Designing an antibody against a helix-turn-helix domain protein

How can an antibody grip a surface where acidic side chains crowd together, flanked by arginines and only a little nonpolar surface? Burying a charge costs it its water, so the binder must offer polar partners as well as a close fit. That is the problem at this site on a helix-turn-helix domain protein from Bacteroidota.

Target sequence: MTIFDTEQLPNMEKEVFNRIKAVLAEKGKTNNWLADELDMNRTTISKWCRNDMQPRVETLFQIAKALDVDVRELLVSTK

Starting antibody Fv: VH: QVQLVQSGAEVKKPGASVKVSCKASGYTFDYYSINWMRQAPGQGLEWMGWIWVLEGITTYADKFQGRVTFTLDTSISTAYMELSRLRSDDTAVYYCARLPRVLGGGRIDEEIWGQGTLVTVSS VL: DVVMTQSPLSLPVTLGQPASISCRSSQSLVDSDGNNRLHWYLQKPGQSPQLLIYLVSNRASGVPDRFSGSGSGTDFTLKISRVEAEDVGVYYCMQTFEDPLTFGQGTKLEIK

The predicted pose of the binder on its target:
């Protein structure tokens, strides 16, 4: 059996660019908390956390300020 | 001082459109949403939708979908609401507001309502 | 849509006496963080609405402590311990649990 070798491939059409979900978890915050903090709807926050959509650069700075992190922590490492 | 100032009253005929402006001052316009509500004479409040300014993302209540459009001119810190194909039951006071921001810890930024704009639709 | 139902719709009160307004939602307003997304507004005659109470029980800035809120889930109450002349107006509950945001029908408080 090749279960481990034949498991469904990840959806290769969706790249991961942001770590918003991970940083929220590290800070003990929820999507609802971030939606409230940014005055944004929860659907958009969910799409960002799933990497189905990306915030603008200016919005990333606003998210970093809300979470009290360096904005670079919100991006996946390229190194 | 944080405030929202709306355009003046309008009288329209059925089938026309109206565009209400809402000018913000005293805060960083881009960091907040603008909500639109209306209140028919002697009636309660009805939420029409909102626009999140920084991204220009809109949500319209289903009742108004297809008839209402929210737009922005961020260079003058102004939001607009346009309602088309007006009917007599669209007669109401229209409000823009920066509604309470319900922070995860129960904290809230100052809420601000515009003064309201009476739109009268009569034949 | 979440339907918000207020009672009473008309509330005549003697100055200095308590008042109580009920608000019921058609579904629970408890979000995944445990917050009840229910707020109270007062619209004084000729004015825009103003926030009184947010998240059930927190008074907005400048709101006197004679105003208090309570409840959870689907049942919420606004209380005024001693009604003053300045309290006249229409009170609305409003939910921010899900879009569309919805208001109760309003409770008109009058001095009798």

Antibody residues are marked HC (heavy chain) or LC (light chain), and unmarked residues belong to the target. Numbering is sequential along each chain. Every structure here, and every gain, loss or tie, is computed rather than measured. Each step alters the parent sequence, meaning the best design so far.

Step 1. Problem: HC S33 hydrogen-bonds to D39 through both backbone and side chain, HC I57 grazes M40, N41 and T44, and HC V102 grazes D36. What do HC S33N, HC I57Y and HC V102Y do together? Solution: The variant ranks far lower and is dropped. It has no reliably modelled position on the target. Larger side chains may crowd the site or disturb the bonds to D39, but no single substitution can be blamed.

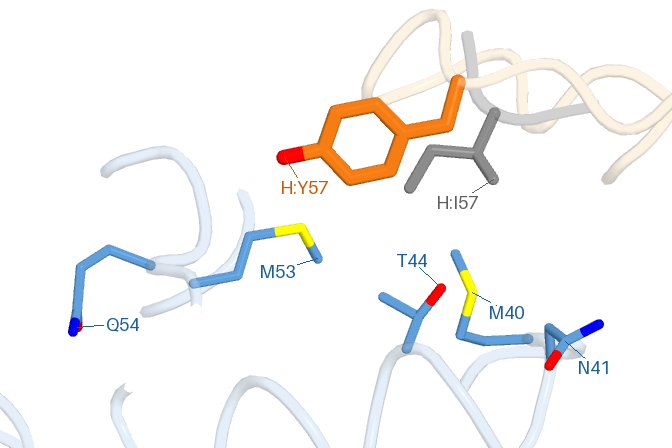
HC I57Y near M40, N41 and T44, with the old side chain gray, the new one orange and target residues blue. Here and below, any dashes link polar atoms that lie close in one sampled model; the text follows the consensus of the predictions, so the two can differ.

Step 2. Problem: HC E55 lies against W48, forms a salt bridge with R56, and hydrogen-bonds to T59 and the R56 backbone. HC L103 brushes D36, and the LC T96 backbone bonds to R42. What follows from HC E55G, HC L103P and LC T96S? Solution: Predicted affinity is about unchanged, and the parent sequence stays. HC G55 bonds to R56 through its backbone, HC P103 brushes D36 and E37, and LC S96 makes no lasting contact. The lost salt bridge may be worth little, unless the other substitutions compensate.

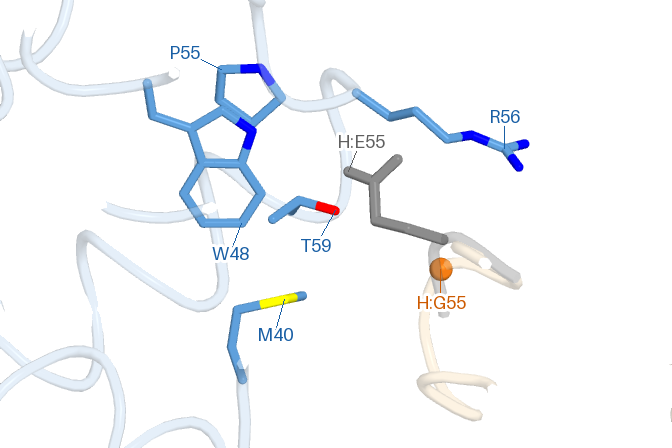
HC E55G beside W48, R56 and T59.

Step 3. Problem: LC R37 forms a salt bridge with D36 but sits near the like charge of R42. Is LC R37Y a good trade? Solution: It is expected to hurt and is not kept. No dependable arrangement of the complex emerges. Pairing with D36 probably matters more than relief from repulsion.

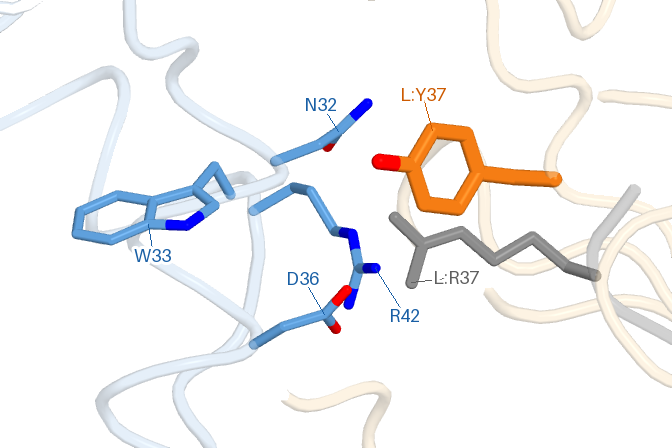
LC R37Y with N32, D36 and R42.

Step 4. Problem: HC L103 only skims D36, while HC I108 and LC A60 have no regular target partner. How do HC L103R, HC I108V and LC A60V fare? Solution: The variant ranks about level, so the parent sequence stands. HC R103 rests on E37 and bonds to its backbone, the HC G104 backbone also bonds to E37, and HC R101 gains a salt bridge with D39. The cost of shedding water may cancel these gains.

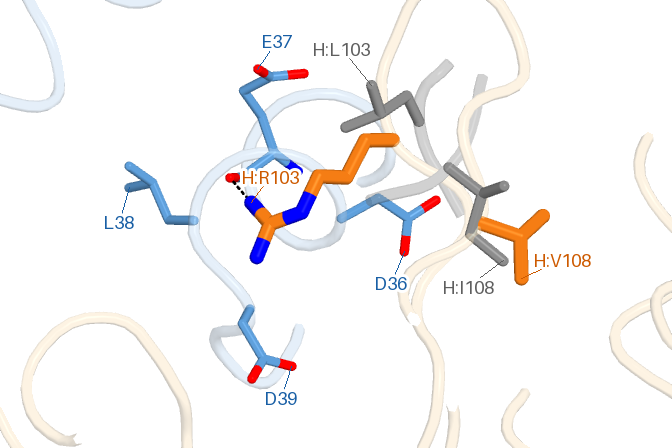
HC L103R and HC I108V, shown with target residues D36 to D39.

Step 5. Problem: HC W52, in CDR-H2, bonds to the backbones of L38 and D39 and presses against both, as well as M40, W48 and T59. What if HC W52F joins HC L103R and HC I108V? Solution: Predicted affinity increases, and all three enter the parent sequence. HC F52 sits on D39 and M40, HC R103 lies against E37, and HC E55 gains contact with M40 while losing its salt bridge to R56. The other two substitutions brought no gain in step 4, alongside LC A60V, so the smaller ring is the likeliest contributor, perhaps through an easier fit.

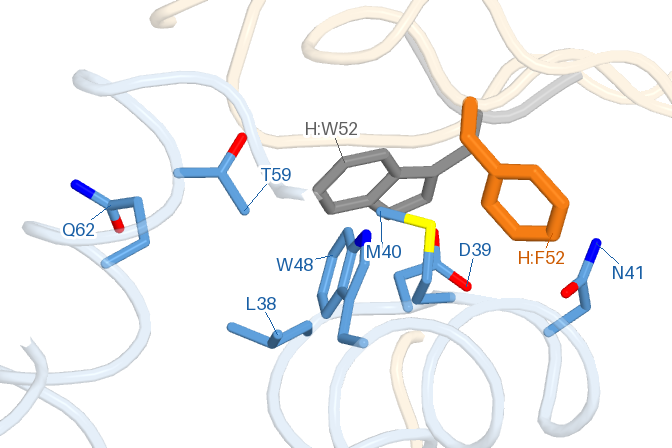
HC W52F among L38, D39, M40 and W48.

Step 6. Problem: HC L54 nestles against E58 and T59. What does HC L54W do? Solution: It is predicted to destabilize the complex greatly and is discarded. The antibody can no longer be placed with confidence, possibly because tryptophan is too bulky beside this target helix.

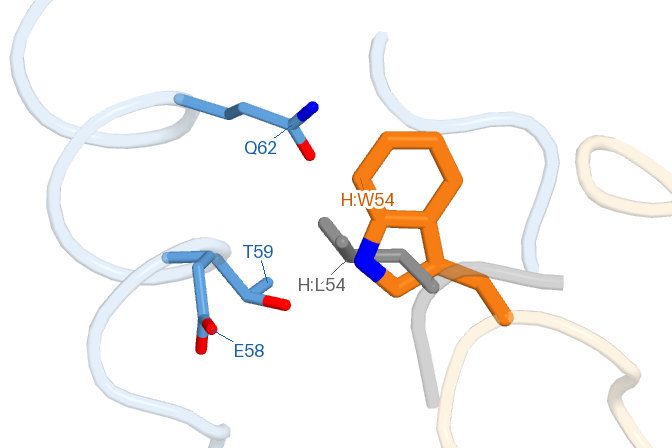
HC L54W next to E58, T59 and Q62.

Step 7. Problem: D36 is grazed by HC V102, lies near the like charge of LC D33, and pairs with LC R37. How does the design respond to HC V102L, LC D33R and LC R37Y? Solution: It ranks far lower, leaving the parent sequence in place. The modelled complex is too uncertain to show contacts. LC R37Y is a suspect, given step 3, and a neighbouring arginine apparently cannot make up for it.

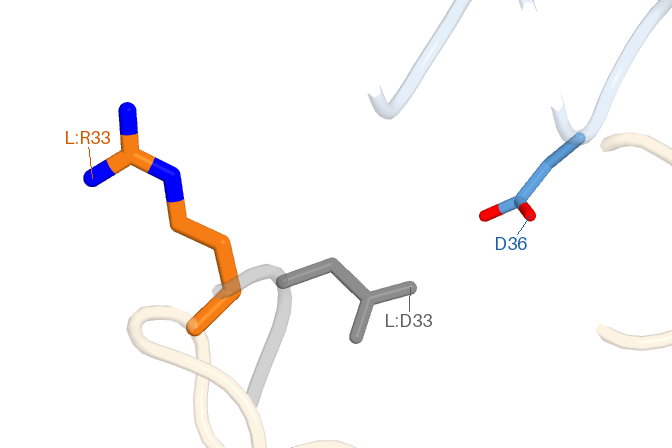
LC D33R near D36, with the variant overlaid on the earlier design's pose.

Step 8. Problem: HC V102 lightly touches D36, and LC L101 in CDR-L3 has no persistent target contact. What comes of HC V102L with LC L101R? Solution: The pair is expected to help, and both are carried forward. Neither new side chain gains a firm contact, though HC R101 now leans on D36. Extra positive charge may suit the acidic patch, or CDR-H3 may settle differently. The two effects cannot be separated.

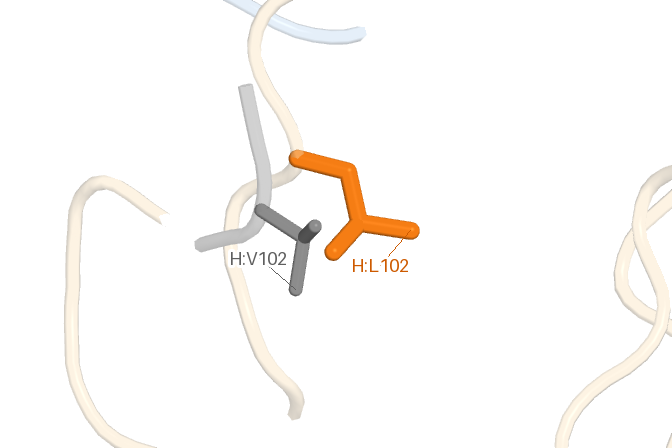
HC V102L, with no target residue close enough to draw.

Step 9. Problem: HC I57 skims T44 and M53, while HC L99 has no steady partner on the target. Do HC I57V and HC L99T help or hurt? Solution: Predicted affinity decreases sharply, and neither is kept. HC V57 skims N41 and T44, and HC T99 gains a hydrogen bond to D39. However, HC F52 loses its packing against D39, as does HC R101 against D36 and E37. The original side chains may support the surrounding loops.

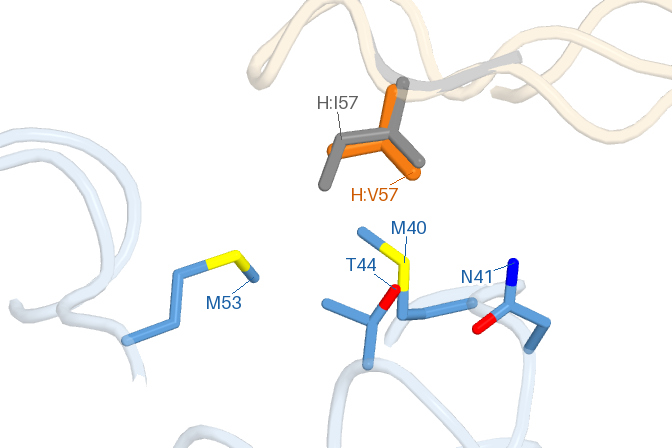
HC I57V near N41, T44 and M53.

Step 10. Problem: LC R37 still pairs with D36, and the parent sequence has acquired more arginines since step 3. What does LC R37Y do in this setting? Solution: The variant ranks far lower, so arginine stays. Tyrosine lies against N32 and D36, but the salt bridge is gone, along with the bond from LC S32 to N32. A neutral ring seems a poor replacement for a charge partner.

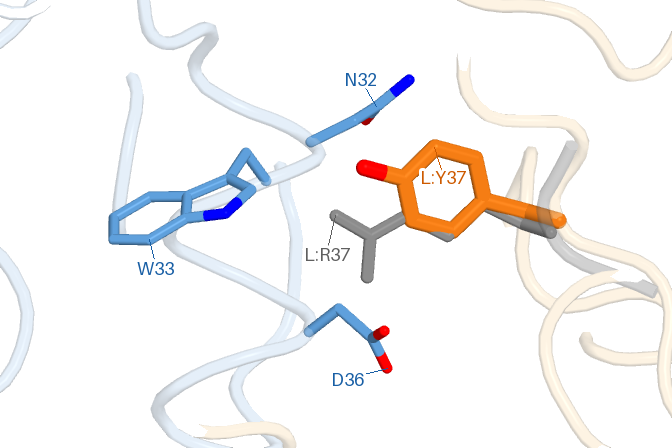
LC R37Y with N32, W33 and D36, the old binder overlaid on the new pose.

Step 11. Problem: HC Y31 touches and hydrogen-bonds to Q62, HC L54 meets E58 and T59 while its backbone bonds to R56, and LC D31 brushes N32. What is the effect of HC Y31L, HC L54F and LC D31I? Solution: The set is expected to hurt badly and is dropped. HC F54 keeps the old contacts and reaches Q62, and LC I31 rests on N32. Yet HC L31 loses the bond to Q62, and LC D33 loses one to T30. Added nonpolar contact may not repay those losses.

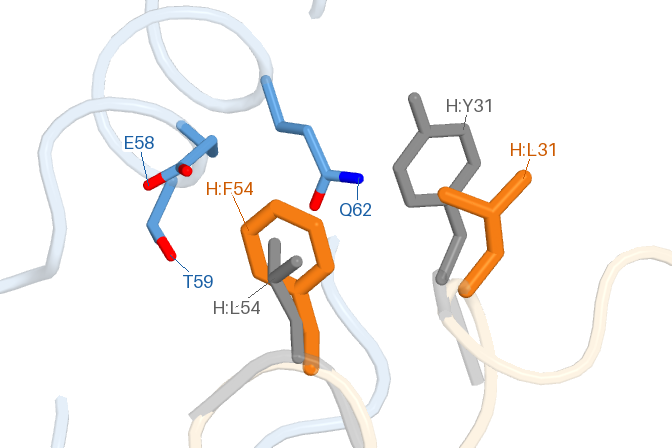
HC L54F and HC Y31L beside E58, T59 and Q62.

Step 12. Problem: LC D33 bonds to T30 and lies against T30 and N32, LC R37 pairs with D36, and LC A60 makes no lasting contact. Where do LC D33R, LC R37Y and LC A60L leave the design? Solution: Predicted affinity decreases steeply, and the parent sequence is retained. As in step 7, no trustworthy placement is found, which suggests that the shared CDR-L1 substitutions remove an important polar attachment.

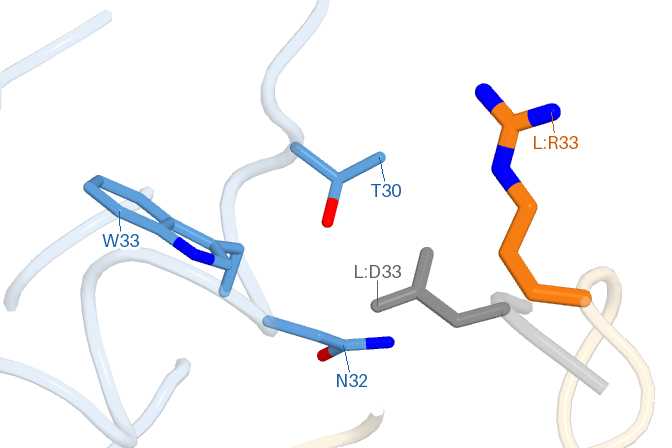
LC D33R near T30, N32 and W33, with the variant overlaid on the earlier design's pose.

Step 13. Problem: HC P100, in CDR-H3, makes no consistent contact with the target. What does HC P100V do? Solution: It is predicted to stabilize the complex and joins the parent sequence. Valine has no steady contact either, but HC R107 gains a salt bridge with E37, while HC R101 gives up packing against D36 and E37. Removing proline's backbone constraint may let the loop reposition its arginines.

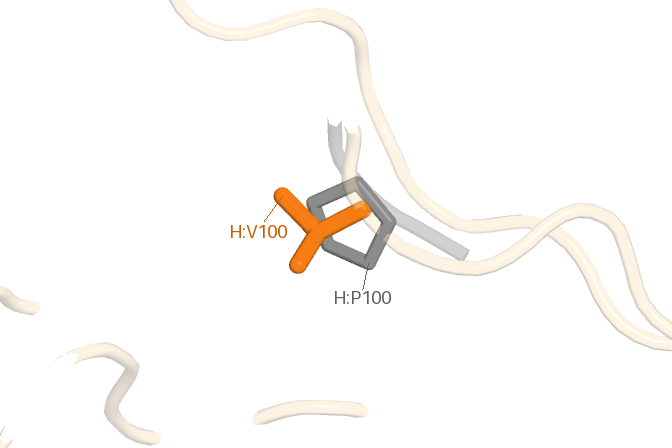
HC P100V, with no target residue within drawing distance.

Step 14. Problem: LC D33 touches and bonds to T30, and the LC F97 backbone bonds to R42. How do LC D33H and LC F97E compare? Solution: They rank far lower and are set aside. LC H33 bonds to W33 instead of T30. LC E97 forms a salt bridge with R42, but both it and LC D31 lie near the negative D36. Although LC R101 now pairs with D39, that residue loses its HC S33 backbone bond and HC F52 packing. Repulsion and a shifted fit probably outweigh the new salt bridges.

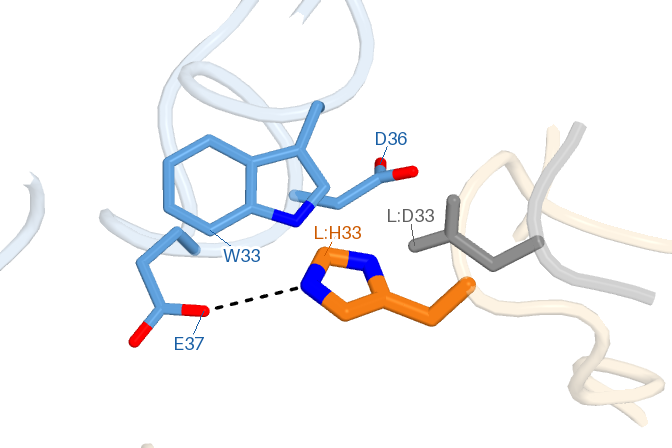
LC D33H with W33, D36 and E37, the old binder overlaid on the new pose.

Step 15. Problem: HC F52 covers D39, M40 and N41. What does the added hydroxyl of HC F52Y bring? Solution: Predicted affinity holds about steady, and phenylalanine stays. Tyrosine bonds to the L38 backbone and still covers D39 and M40, but the salt bridge from HC R107 to E37 is lost. These may offset each other. Tryptophan also bonded to L38, so ring size seems to matter more than that bond.

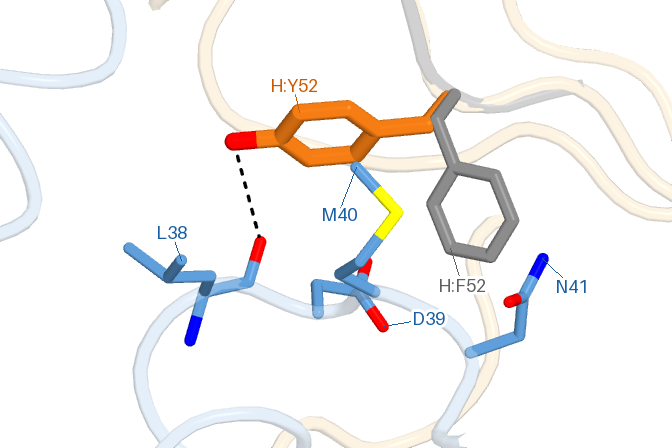
HC F52Y beside L38, D39, M40 and N41.

Step 16. Problem: LC D33 hydrogen-bonds to T30, and LC R37 pairs with D36. What happens with LC D33T and LC R37K? Solution: The variant ranks lower and is not adopted. Lysine preserves the salt bridge, but LC T33 rests on N32 without bonding to T30, and LC D31 comes near the like charge of D36. Either effect could explain the decline, though lysine may also contribute.

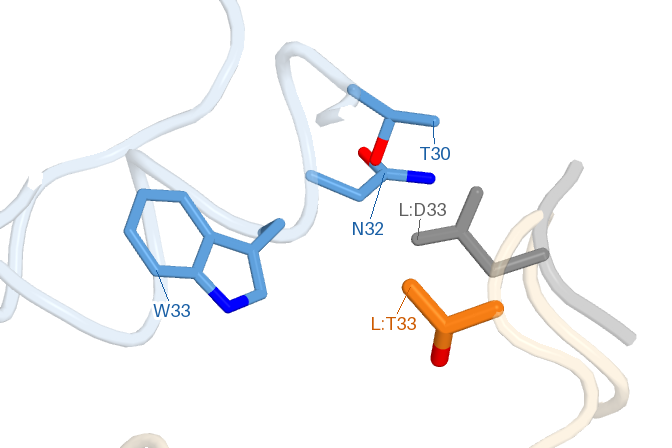
LC D33T near T30, N32 and W33.

The best design overall is the parent sequence from step 13. It carries HC W52F, HC P100V, HC V102L, HC L103R, HC I108V and LC L101R, ranks far higher than the start, and has a confidently predicted interface.

Final sequence: VH: QVQLVQSGAEVKKPGASVKVSCKASGYTFDYYSINWMRQAPGQGLEWMGWIFVLEGITTYADKFQGRVTFTLDTSISTAYMELSRLRSDDTAVYYCARLVRLRGGGRVDEEIWGQGTLVTVSS VL: DVVMTQSPLSLPVTLGQPASISCRSSQSLVDSDGNNRLHWYLQKPGQSPQLLIYLVSNRASGVPDRFSGSGSGTDFTLKISRVEAEDVGVYYCMQTFEDPRTFGQGTKLEIK

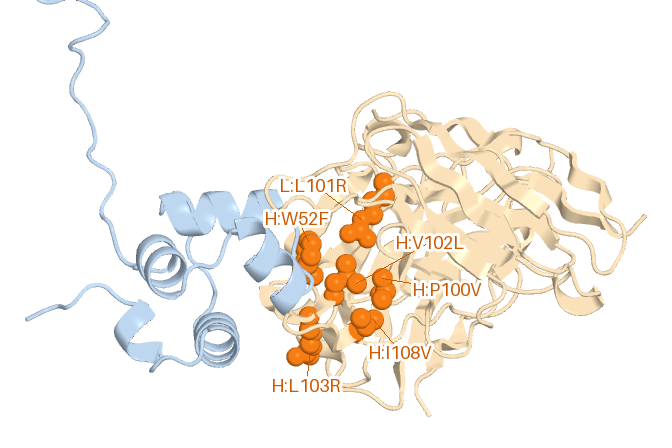
The final complex, with the target pale blue, the binder pale orange and side chains that differ from the start as orange spheres.

What does this target want from a binder? The predictions favor positive charges and hydrogen-bond donors around its acidic stretch: LC R37 for D36, HC R107 and the HC G104 backbone for E37, HC R101 along the E37 backbone, and the small HC S33 for D39. They favor a single aromatic ring at HC position 52, phenylalanine or tyrosine, over D39 and M40, with HC W50 alongside and the moderately sized HC L54 against E58 and T59. At the edges, they favor keeping LC D33 on T30, LC S32 on N32 and HC Y31 on Q62, although these were never varied alone. Residues without direct contacts also count, as valine at HC position 100 shows.

The predictions disfavor tyrosine at LC position 37 and tryptophan at HC position 54. Less certainly, they warn against bringing acidic side chains near D36, and against gaining a new polar bond at the expense of the existing fit around D39.